An exposed β-strand poses a chemical problem: its backbone groups already hydrogen-bond with water, so a binder must replace those bonds while also fitting the oily and polar side chains nearby. Here such a strand, flanked by a helix and a polar loop, belongs to the aspartate carbamoyltransferase regulatory chain from Cuniculiplasma. All structures and binding effects below are a prediction model's presumably sensible estimates, and none is measured.

Target: MSEEKVLKINKISDGIVIDHINPGAALEVLSVLKINGRDKLTVSVLMNVPSKKDGTKDIVKVENRKLAKKELDLISIVSPNATINVIEKFEIKEKFSVRIPREVRSIIKCSNQNCVTNSKEPVESSFKIEIEKNSEKFRCHYCERTMDIKEVRESLMK

Starting binder, a 65-residue miniprotein: MRRRPRWLGNAELLAYDIARTLREVRRVYRRLIRAYRRELRSSGALVVEIIYDPERGRFEISLYA

This is the structural model for those sequences.
Amino acid sequence: MSEEKVLKINKISDGIVIDHINPGAALEVLSVLKINGRDKLTVSVLMNVPSKKDGTKDIVKVENRKLAKKELDLISIVSPNATINVIEKFEIKEKFSVRIPREVRSIIKCSNQNCVTNSKEPVESSFKIEIEKNSEKFRCHYCERTMDIKEVRESLMK
Amino acid sequence: MRRRPRWLGNAELLAYDIARTLREVRRVYRRLIRAYRRELRSSGALVVEIIYDPERGRFEISLYA
């Protein structure tokens, strides 16, 4: 099965196609995007699709959806290097890969329950992402508690 | 039995299920992958298609090899 056939057969008029998702991660992508069936959008997912580039991959297509910066950051944490295709009028208008940024705000809940960002105060979370021994390390700006990417992904699925 | 989607080539439908929520989809997915792990080794791929159709208000899950 070729990647070209998948795109042609399931072409959408407007929306997004998230391609080259790490195999098995498509459902996490839906979860972080809050795609749960209540928004009445057509969603199509293919999991474990053969890929010349990646061995296998997952693909998510959502009709009539756009992605904000925070949502792109969430996708990058779940599946680094996924490709975003923005579709308008049946054409790819924009195509780019997500990357874990050096800093994220608001999207990660700090694991330190005493952190000011977990209080009633209107303080948004802020994390700096550092690579340590080939692993992402998320350091809270306020309390300096660190989380690894597994902890962050588990927190995002709650 | 559903017709084989054109984009899957010669892949055969091995299982079909429905779900109401994403949590249920995840449970169905894990069950199907576990149940057909031998087919994964022989065929080299297990493709799972998940479609949410808002008219029916449910997820449909299909497993192909």
């Amino acid at each position: 099965m070729s990647e070209e056939k998948v795109l042609k057969i399931n072409k959408i008029s407007d929306g997004i196609v998230i391609d080259h998702i790490n195999p098995g991660a498509a459902l996490e992508v839906l979860s972080v995007l809050k795609i749960n069936g209540r928004d009445k959008l057509t969603v199509s997912v293919l999991m474990n699709v053969p890929s010349k580039k990646d061995g296998t991959k997952d693909i998510v297509k959502v009709e009539n959806r756009k992605l904000a910066k925070k949502e792109l950051d969430l996708i990058s944490i779940v599946s680094p290097n996924a490709t975003i295709n923005v579709i308008e009028k049946f054409e790819i208008k924009e195509k780019f890969s997500v990357r874990i940024p050096r800093e994220v705000r608001s999207i990660i809940k700090c694991s330190n329950q005493n952190c000011v960002t977990n209080s009633k105060e209107p303080v948004e979370s802020s994390f700096k992402i550092e690579i340590e021994k080939n692993s992402e390390k998320f350091r809270c700006h306020y309390c300096e508690r660190t989380m690894d990417i597994k902890e962050v992904r588990e927190s995002l699925m709650k | 039995m559903r017709r084989r989607p054109r984009w899957l080539g010669n892949a055969e439908l091995l299982a079909y299920d429905i779900a109401r929520t994403l949590r249920e989809v995840r449970r169905v997915y894990r069950r199907l992958i576990r149940a057909y792990r031998r087919e994964l080794r022989s065929s080299g791929a297990l493709v799972v298609e998940i479609i949410y159709d808002p008219e029916r208000g449910r997820f449909e899950i299909s497993l192909y090899a």

The binder's second strand pairs with the target's, joining binder V48, I50 and Y52 to target M47, V45 and V43 through backbone hydrogen bonds. Its second helix lies against target L27, L30 and S31. Every replacement is in the binder, and each mutant is compared with the baseline, the best design so far.

Q: What does R6K do in the first helix?

A: Predicted affinity is about unchanged, so the baseline stays. Arginine rests against target I9, while lysine finds no lasting partner. The binder shifts and its W7 also leaves I9, suggesting that these contacts are dispensable.

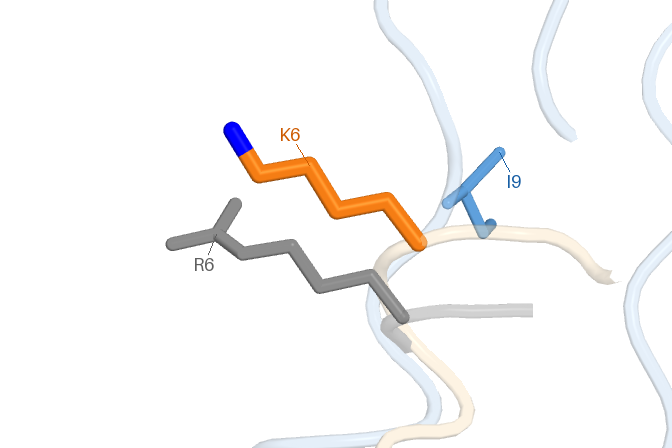
R6K near target I9, with the old side chain gray, the new one orange and target residues blue. Only one of the repeated predictions is pictured each time, with dashes for its possible hydrogen bonds; a bond that most other predictions lack is treated as absent in the text.

Q: How does L22N, in the second helix, fare?

A: It scores far below the baseline. Leucine fits against target L30 and S31, but with asparagine the model cannot place the binder reliably. A polar amide is probably a poor cover for the target's oily leucine.

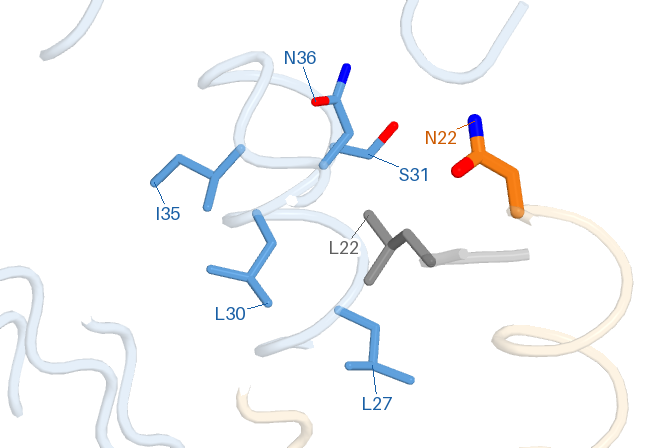
L22N with target L27, L30, S31, I35 and N36.

Q: What about G57R in the third strand?

A: Predicted affinity increases, and this mutant becomes the baseline. Neither glycine nor arginine holds a steady target contact. Elsewhere, binder Y52 gains contact with target D39, including a hydrogen bond to its backbone, and binder A45 meets target P50, while binder R6 leaves target I9. The benefit may be indirect, through how the binder sits.

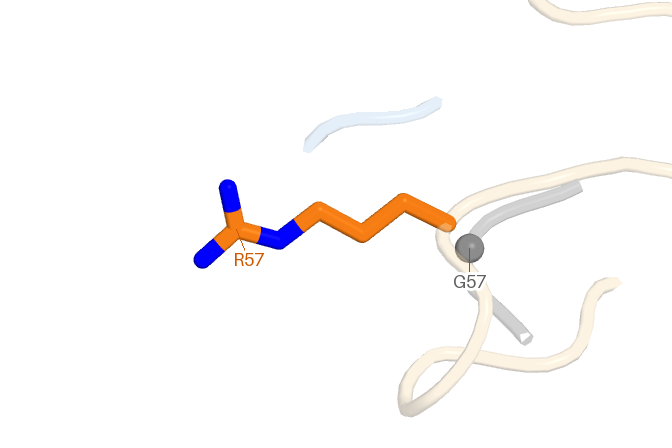
G57R, with no target residue near enough to draw.

Q: What follows from R26V in the second helix?

A: Predicted affinity decreases sharply. Arginine lies against target L27, whereas valine only grazes L27 and S31. The binder moves: its V25 loses target L27, and its L22 slides from target L30 and S31 to K34 and I35. Short, branched valine probably lacks the reach to hold the helix in place.

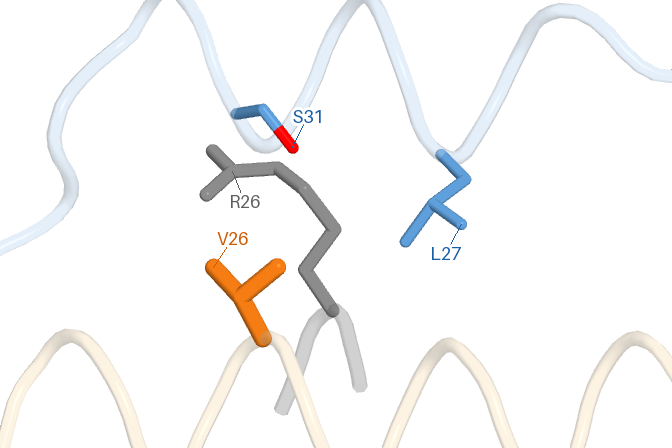
R26V beside target L27 and S31.

Q: How does P54Y, in the loop after the second strand, compare?

A: The mutant scores below the baseline. Proline nestles against target K40, L41 and T42; tyrosine keeps only K40, and binder Y52 loses target D39. A compact, rigid ring seems to suit this turn better than a large aromatic one.

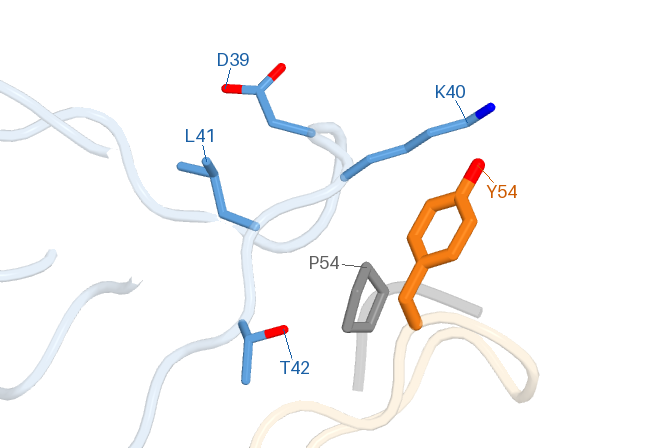
P54Y with target D39, K40, L41 and T42.

Q: What happens with T21V, just before the second helix?

A: Predicted affinity decreases steeply. Threonine brushes target N36, and valine has no steady contact. The binder repositions, gaining some contacts but losing those of its L22, Y29 and A45 with target S31, L27 and P50, respectively. Since the two side chains are similar in shape, the missing hydroxyl may matter, perhaps for capping the helix.

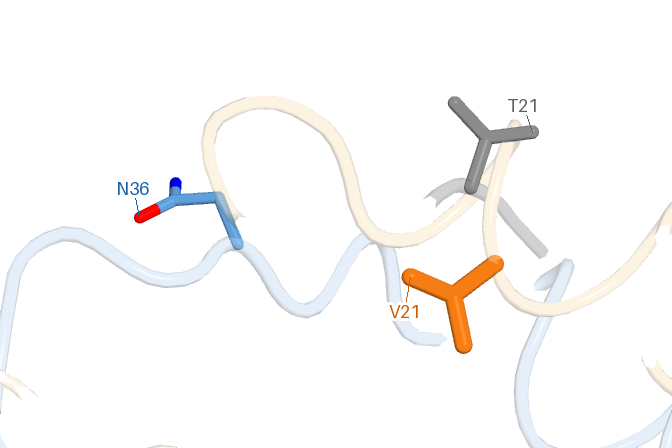
T21V near target N36.

Q: Where does F59Q, in the third strand, leave the design?

A: Far below the baseline. Phenylalanine lies on target N36 and G37, and glutamine leaves no dependable binding arrangement. Glycine exposes the target's backbone, which a flat ring can presumably cover better than a flexible polar chain.

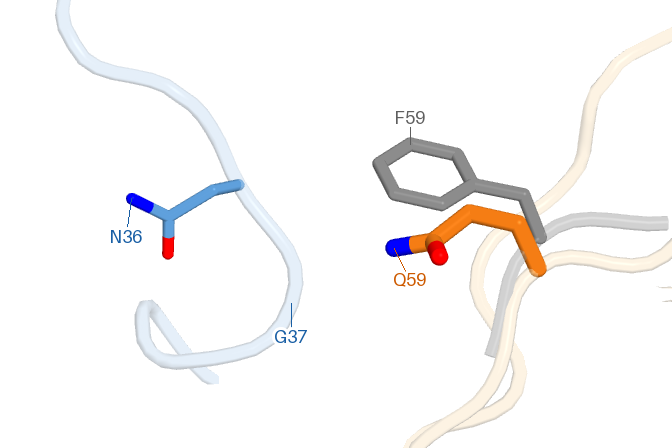
F59Q beside target N36 and G37.

Q: What is the effect of D17S in the first strand?

A: The mutant scores level with the baseline, which is retained. Neither residue engages the target steadily. Binder A45 loses target P50, with little apparent cost.

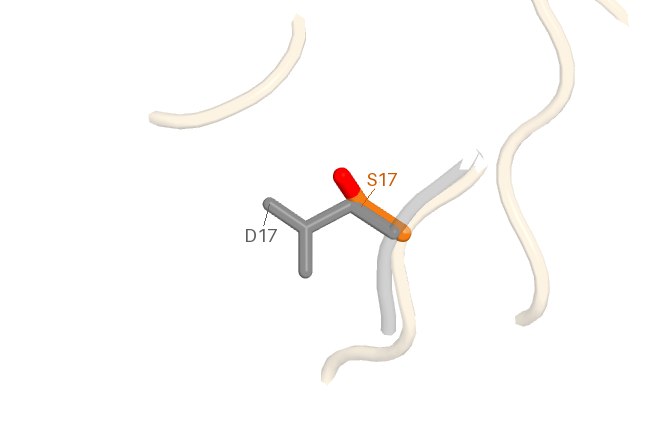
D17S, with no target residue close enough to show.

Q: How does F59L turn out?

A: Predicted affinity decreases greatly. Leucine fails to keep phenylalanine's contacts with target N36 and G37. The binder shifts, picking up target K5 and L7, but its Y29 loses target L27 and N48, and its Y52 loses the hydrogen bond to target D39. Taken with glutamine, this suggests that position 59 needs the ring's size and shape, beyond simple oiliness.

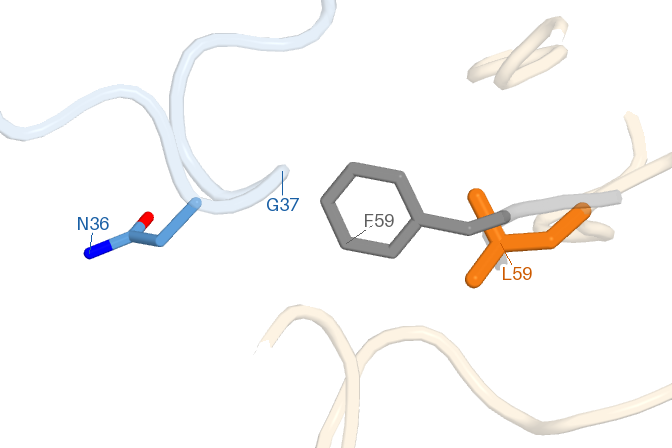
F59L with target N36 and G37.

Q: What does Y52R do in the second strand?

A: It scores well below the baseline, a large drop. Tyrosine lies against target G37 and D39 and hydrogen-bonds to both backbones. Arginine keeps G37 and the strand pairing with V43, and adds side-on contact with V43, but trades D39 for a bond to the N36 backbone. Binder Y29 also loses target L27, and binder P54 loses target T42. The rigid ring probably fits this loop in a way that other hydrogen bonds cannot replace.

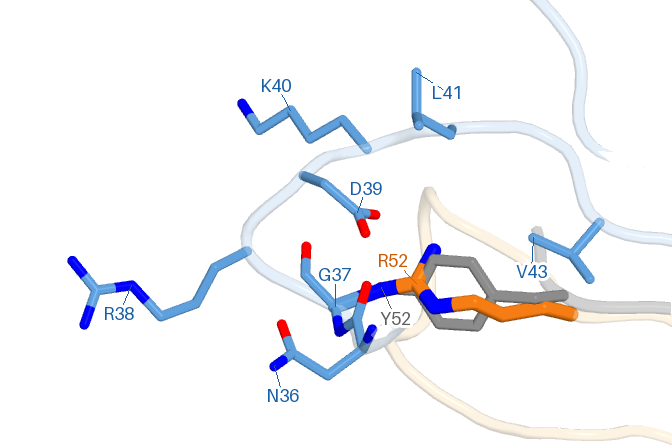
Y52R with target N36, G37, R38, D39 and V43.

Q: And R4M, in the loop near the binder's N-terminus?

A: Predicted affinity holds about steady, and the baseline is kept. Arginine has no regular partner and methionine only skims target E3, so the lost charge seems unimportant.

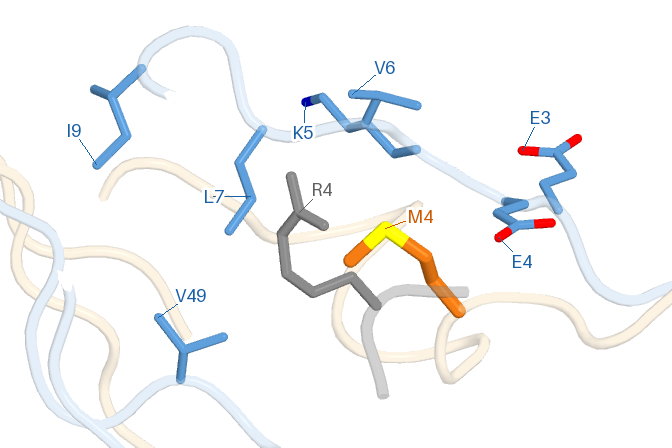
R4M near target E3, E4, K5 and V6.

Q: What comes of E49D in the second strand?

A: A large decrease in predicted affinity. Both glutamate and aspartate touch target L46, so the contacts do not explain it. Aspartate keeps the charge but is one carbon shorter and generally less comfortable in β-strands, either of which might contribute.

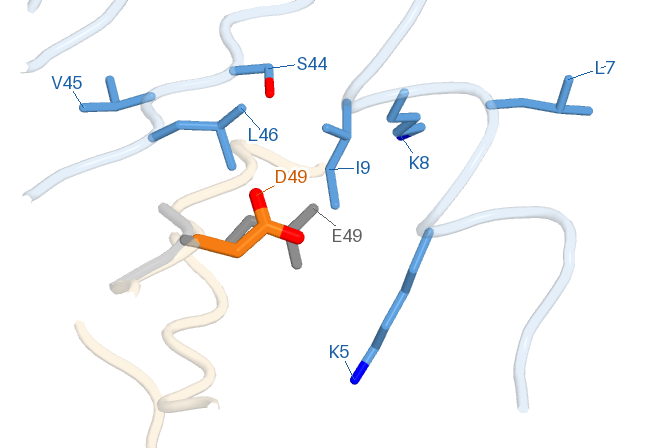
E49D with target K5, I9, S44, V45 and L46.

Q: How does L8K, in the first helix, score?

A: About even with the baseline, so it is not adopted. Neither leucine nor lysine holds on to the target, which may be why a charge is tolerated.

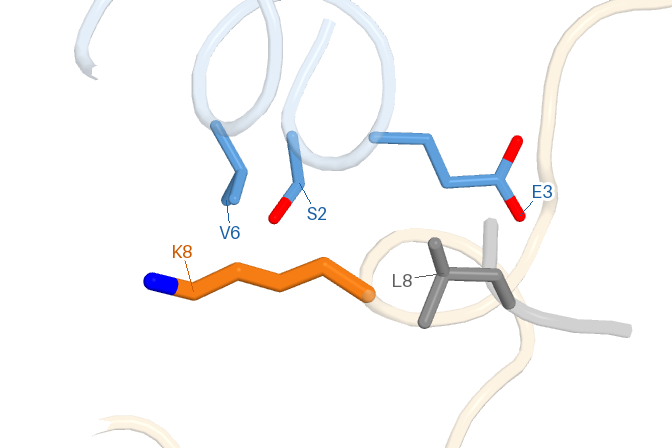
L8K near target S2, E3 and V6.

Q: What about A45R, in the loop before the second strand?

A: This mutant scores above the baseline and replaces it, carrying G57R+A45R. Alanine and arginine both contact target P50, so no new partner accounts for the gain. Arginine's longer carbon chain may cover the proline ring more fully.

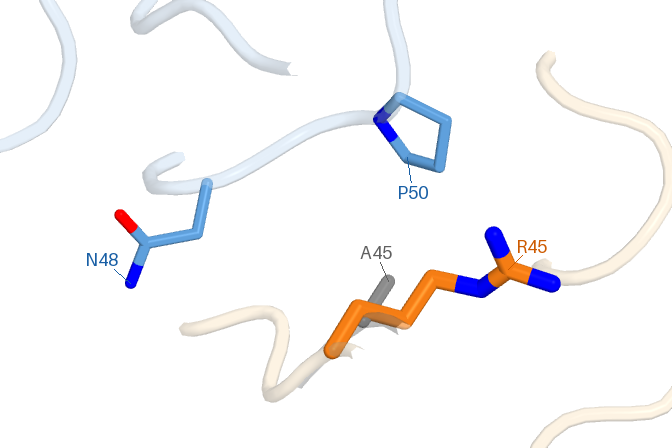
A45R beside target N48 and P50.

Q: What does R37A do in the second helix?

A: Predicted affinity decreases heavily. Arginine has no steady target contact, yet with alanine the binder has no reliable placement. No lost contact explains this; the arginine may support the binder's own fold.

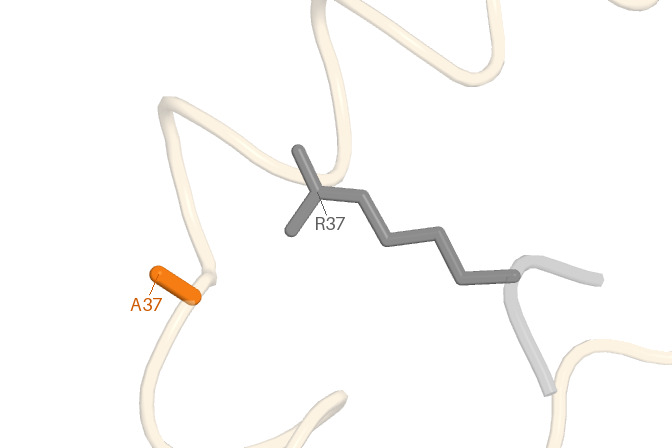
R37A, with no target residue within drawing distance.

Q: How does E49N compare?

A: It scores below the baseline. Asparagine, like glutamate, touches target L46. Both shorter residues tried here lose ground, charged or neutral, so glutamate's length or its better fit to a strand is a plausible explanation.

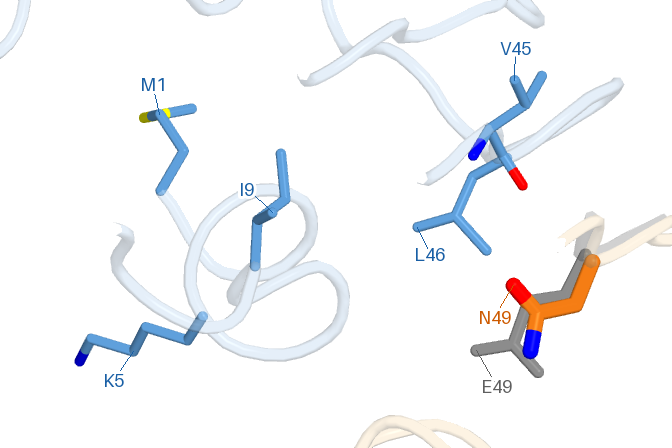
E49N with target M1, K5, I9, V45 and L46.

Q: What is the result of R4P?

A: Predicted affinity is essentially unchanged, and the baseline stands. Neither arginine nor proline makes lasting target contact. With methionine also tolerated, this loop position appears permissive.

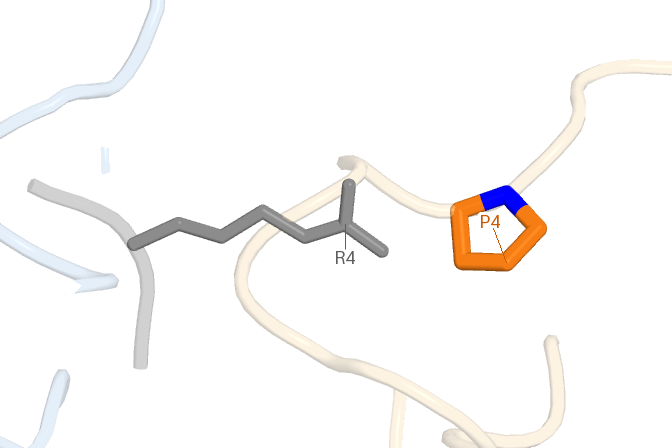
R4P, with no target residue near enough to show.

Q: What happens with A11L, in the loop after the first helix?

A: The mutant scores far below the baseline. Alanine has no steady target partner, and leucine leaves the binder's placement uncertain. The contacts offer no explanation, though the larger side chain could crowd the binder's own structure.

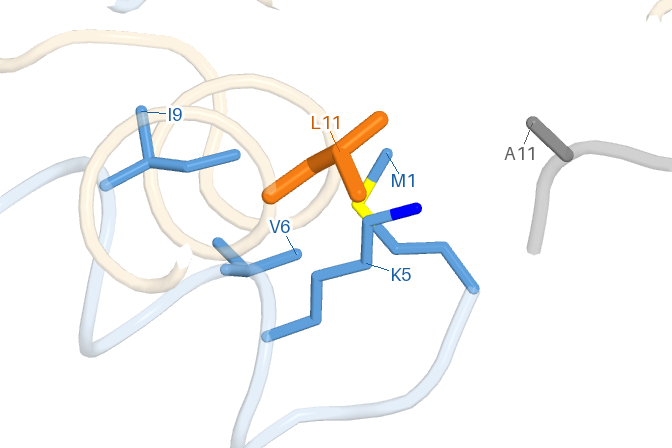
A11L near target M1, K5, V6 and I9.

Q: How does R26V fare on the baseline containing G57R+A45R?

A: Predicted affinity again decreases sharply. Here arginine both rests on target L27 and hydrogen-bonds to target S31, while valine merely grazes target M47. As the binder shifts, its V25 loses target L27 and its Y29 loses the bond to target N48. Both tests suggest that arginine's reach helps seat this helix.

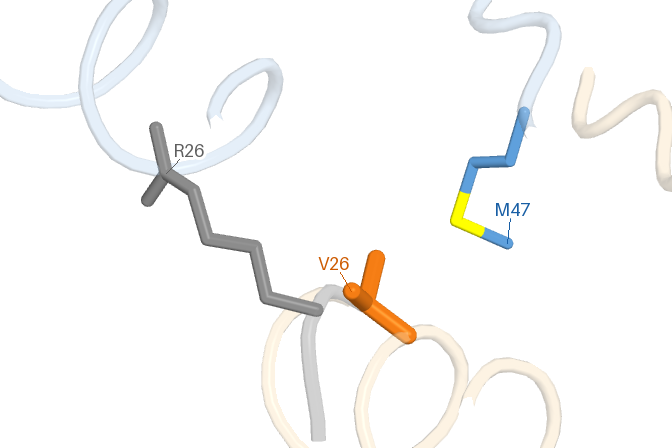
R26V with target M47.

The best design is G57R+A45R, which scores far above the start and has a confidently predicted interface.

Final binder: MRRRPRWLGNAELLAYDIARTLREVRRVYRRLIRAYRRELRSSGRLVVEIIYDPERRRFEISLYA

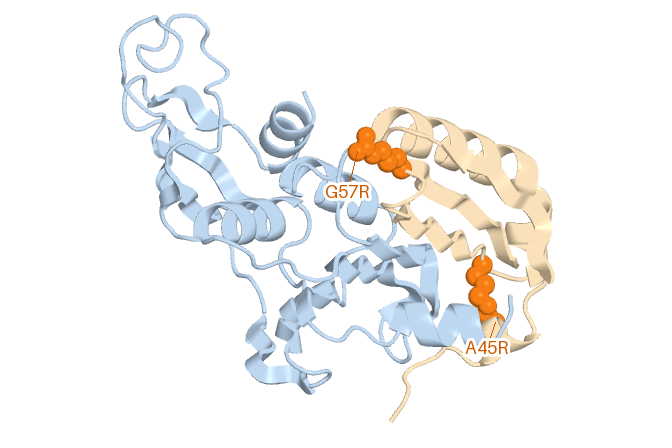
The final complex, with the target pale blue, the binder pale orange and the side chains that differ from the start as orange spheres.

For this target, the predictions favor a binder strand that pairs through positions 48, 50 and 52 with target M47, V45 and V43, with glutamate at 49 against target L46. Along the target loop from N36 to T42, they favor rings: tyrosine at binder 52, proline at 54 and phenylalanine at 59. Against the target helix, they favor oily leucine at binder 22 and long arginine at 26, with binder V25 and Y29 also covering target L27, and Y29 hydrogen-bonding to target N48.

Arginine is preferred at binder 45, beside target P50, and at 57, although the latter ends up near the like-charged target R38 and its benefit seems indirect. Binder positions 4, 6, 8 and 17 tolerate the replacements tried. The predictions argue against shortening 26 or 49, making 22 polar or exchanging the rings at 52, 54 and 59. They also favor keeping binder A11, T21 and R37, which are sensitive despite little or no target contact.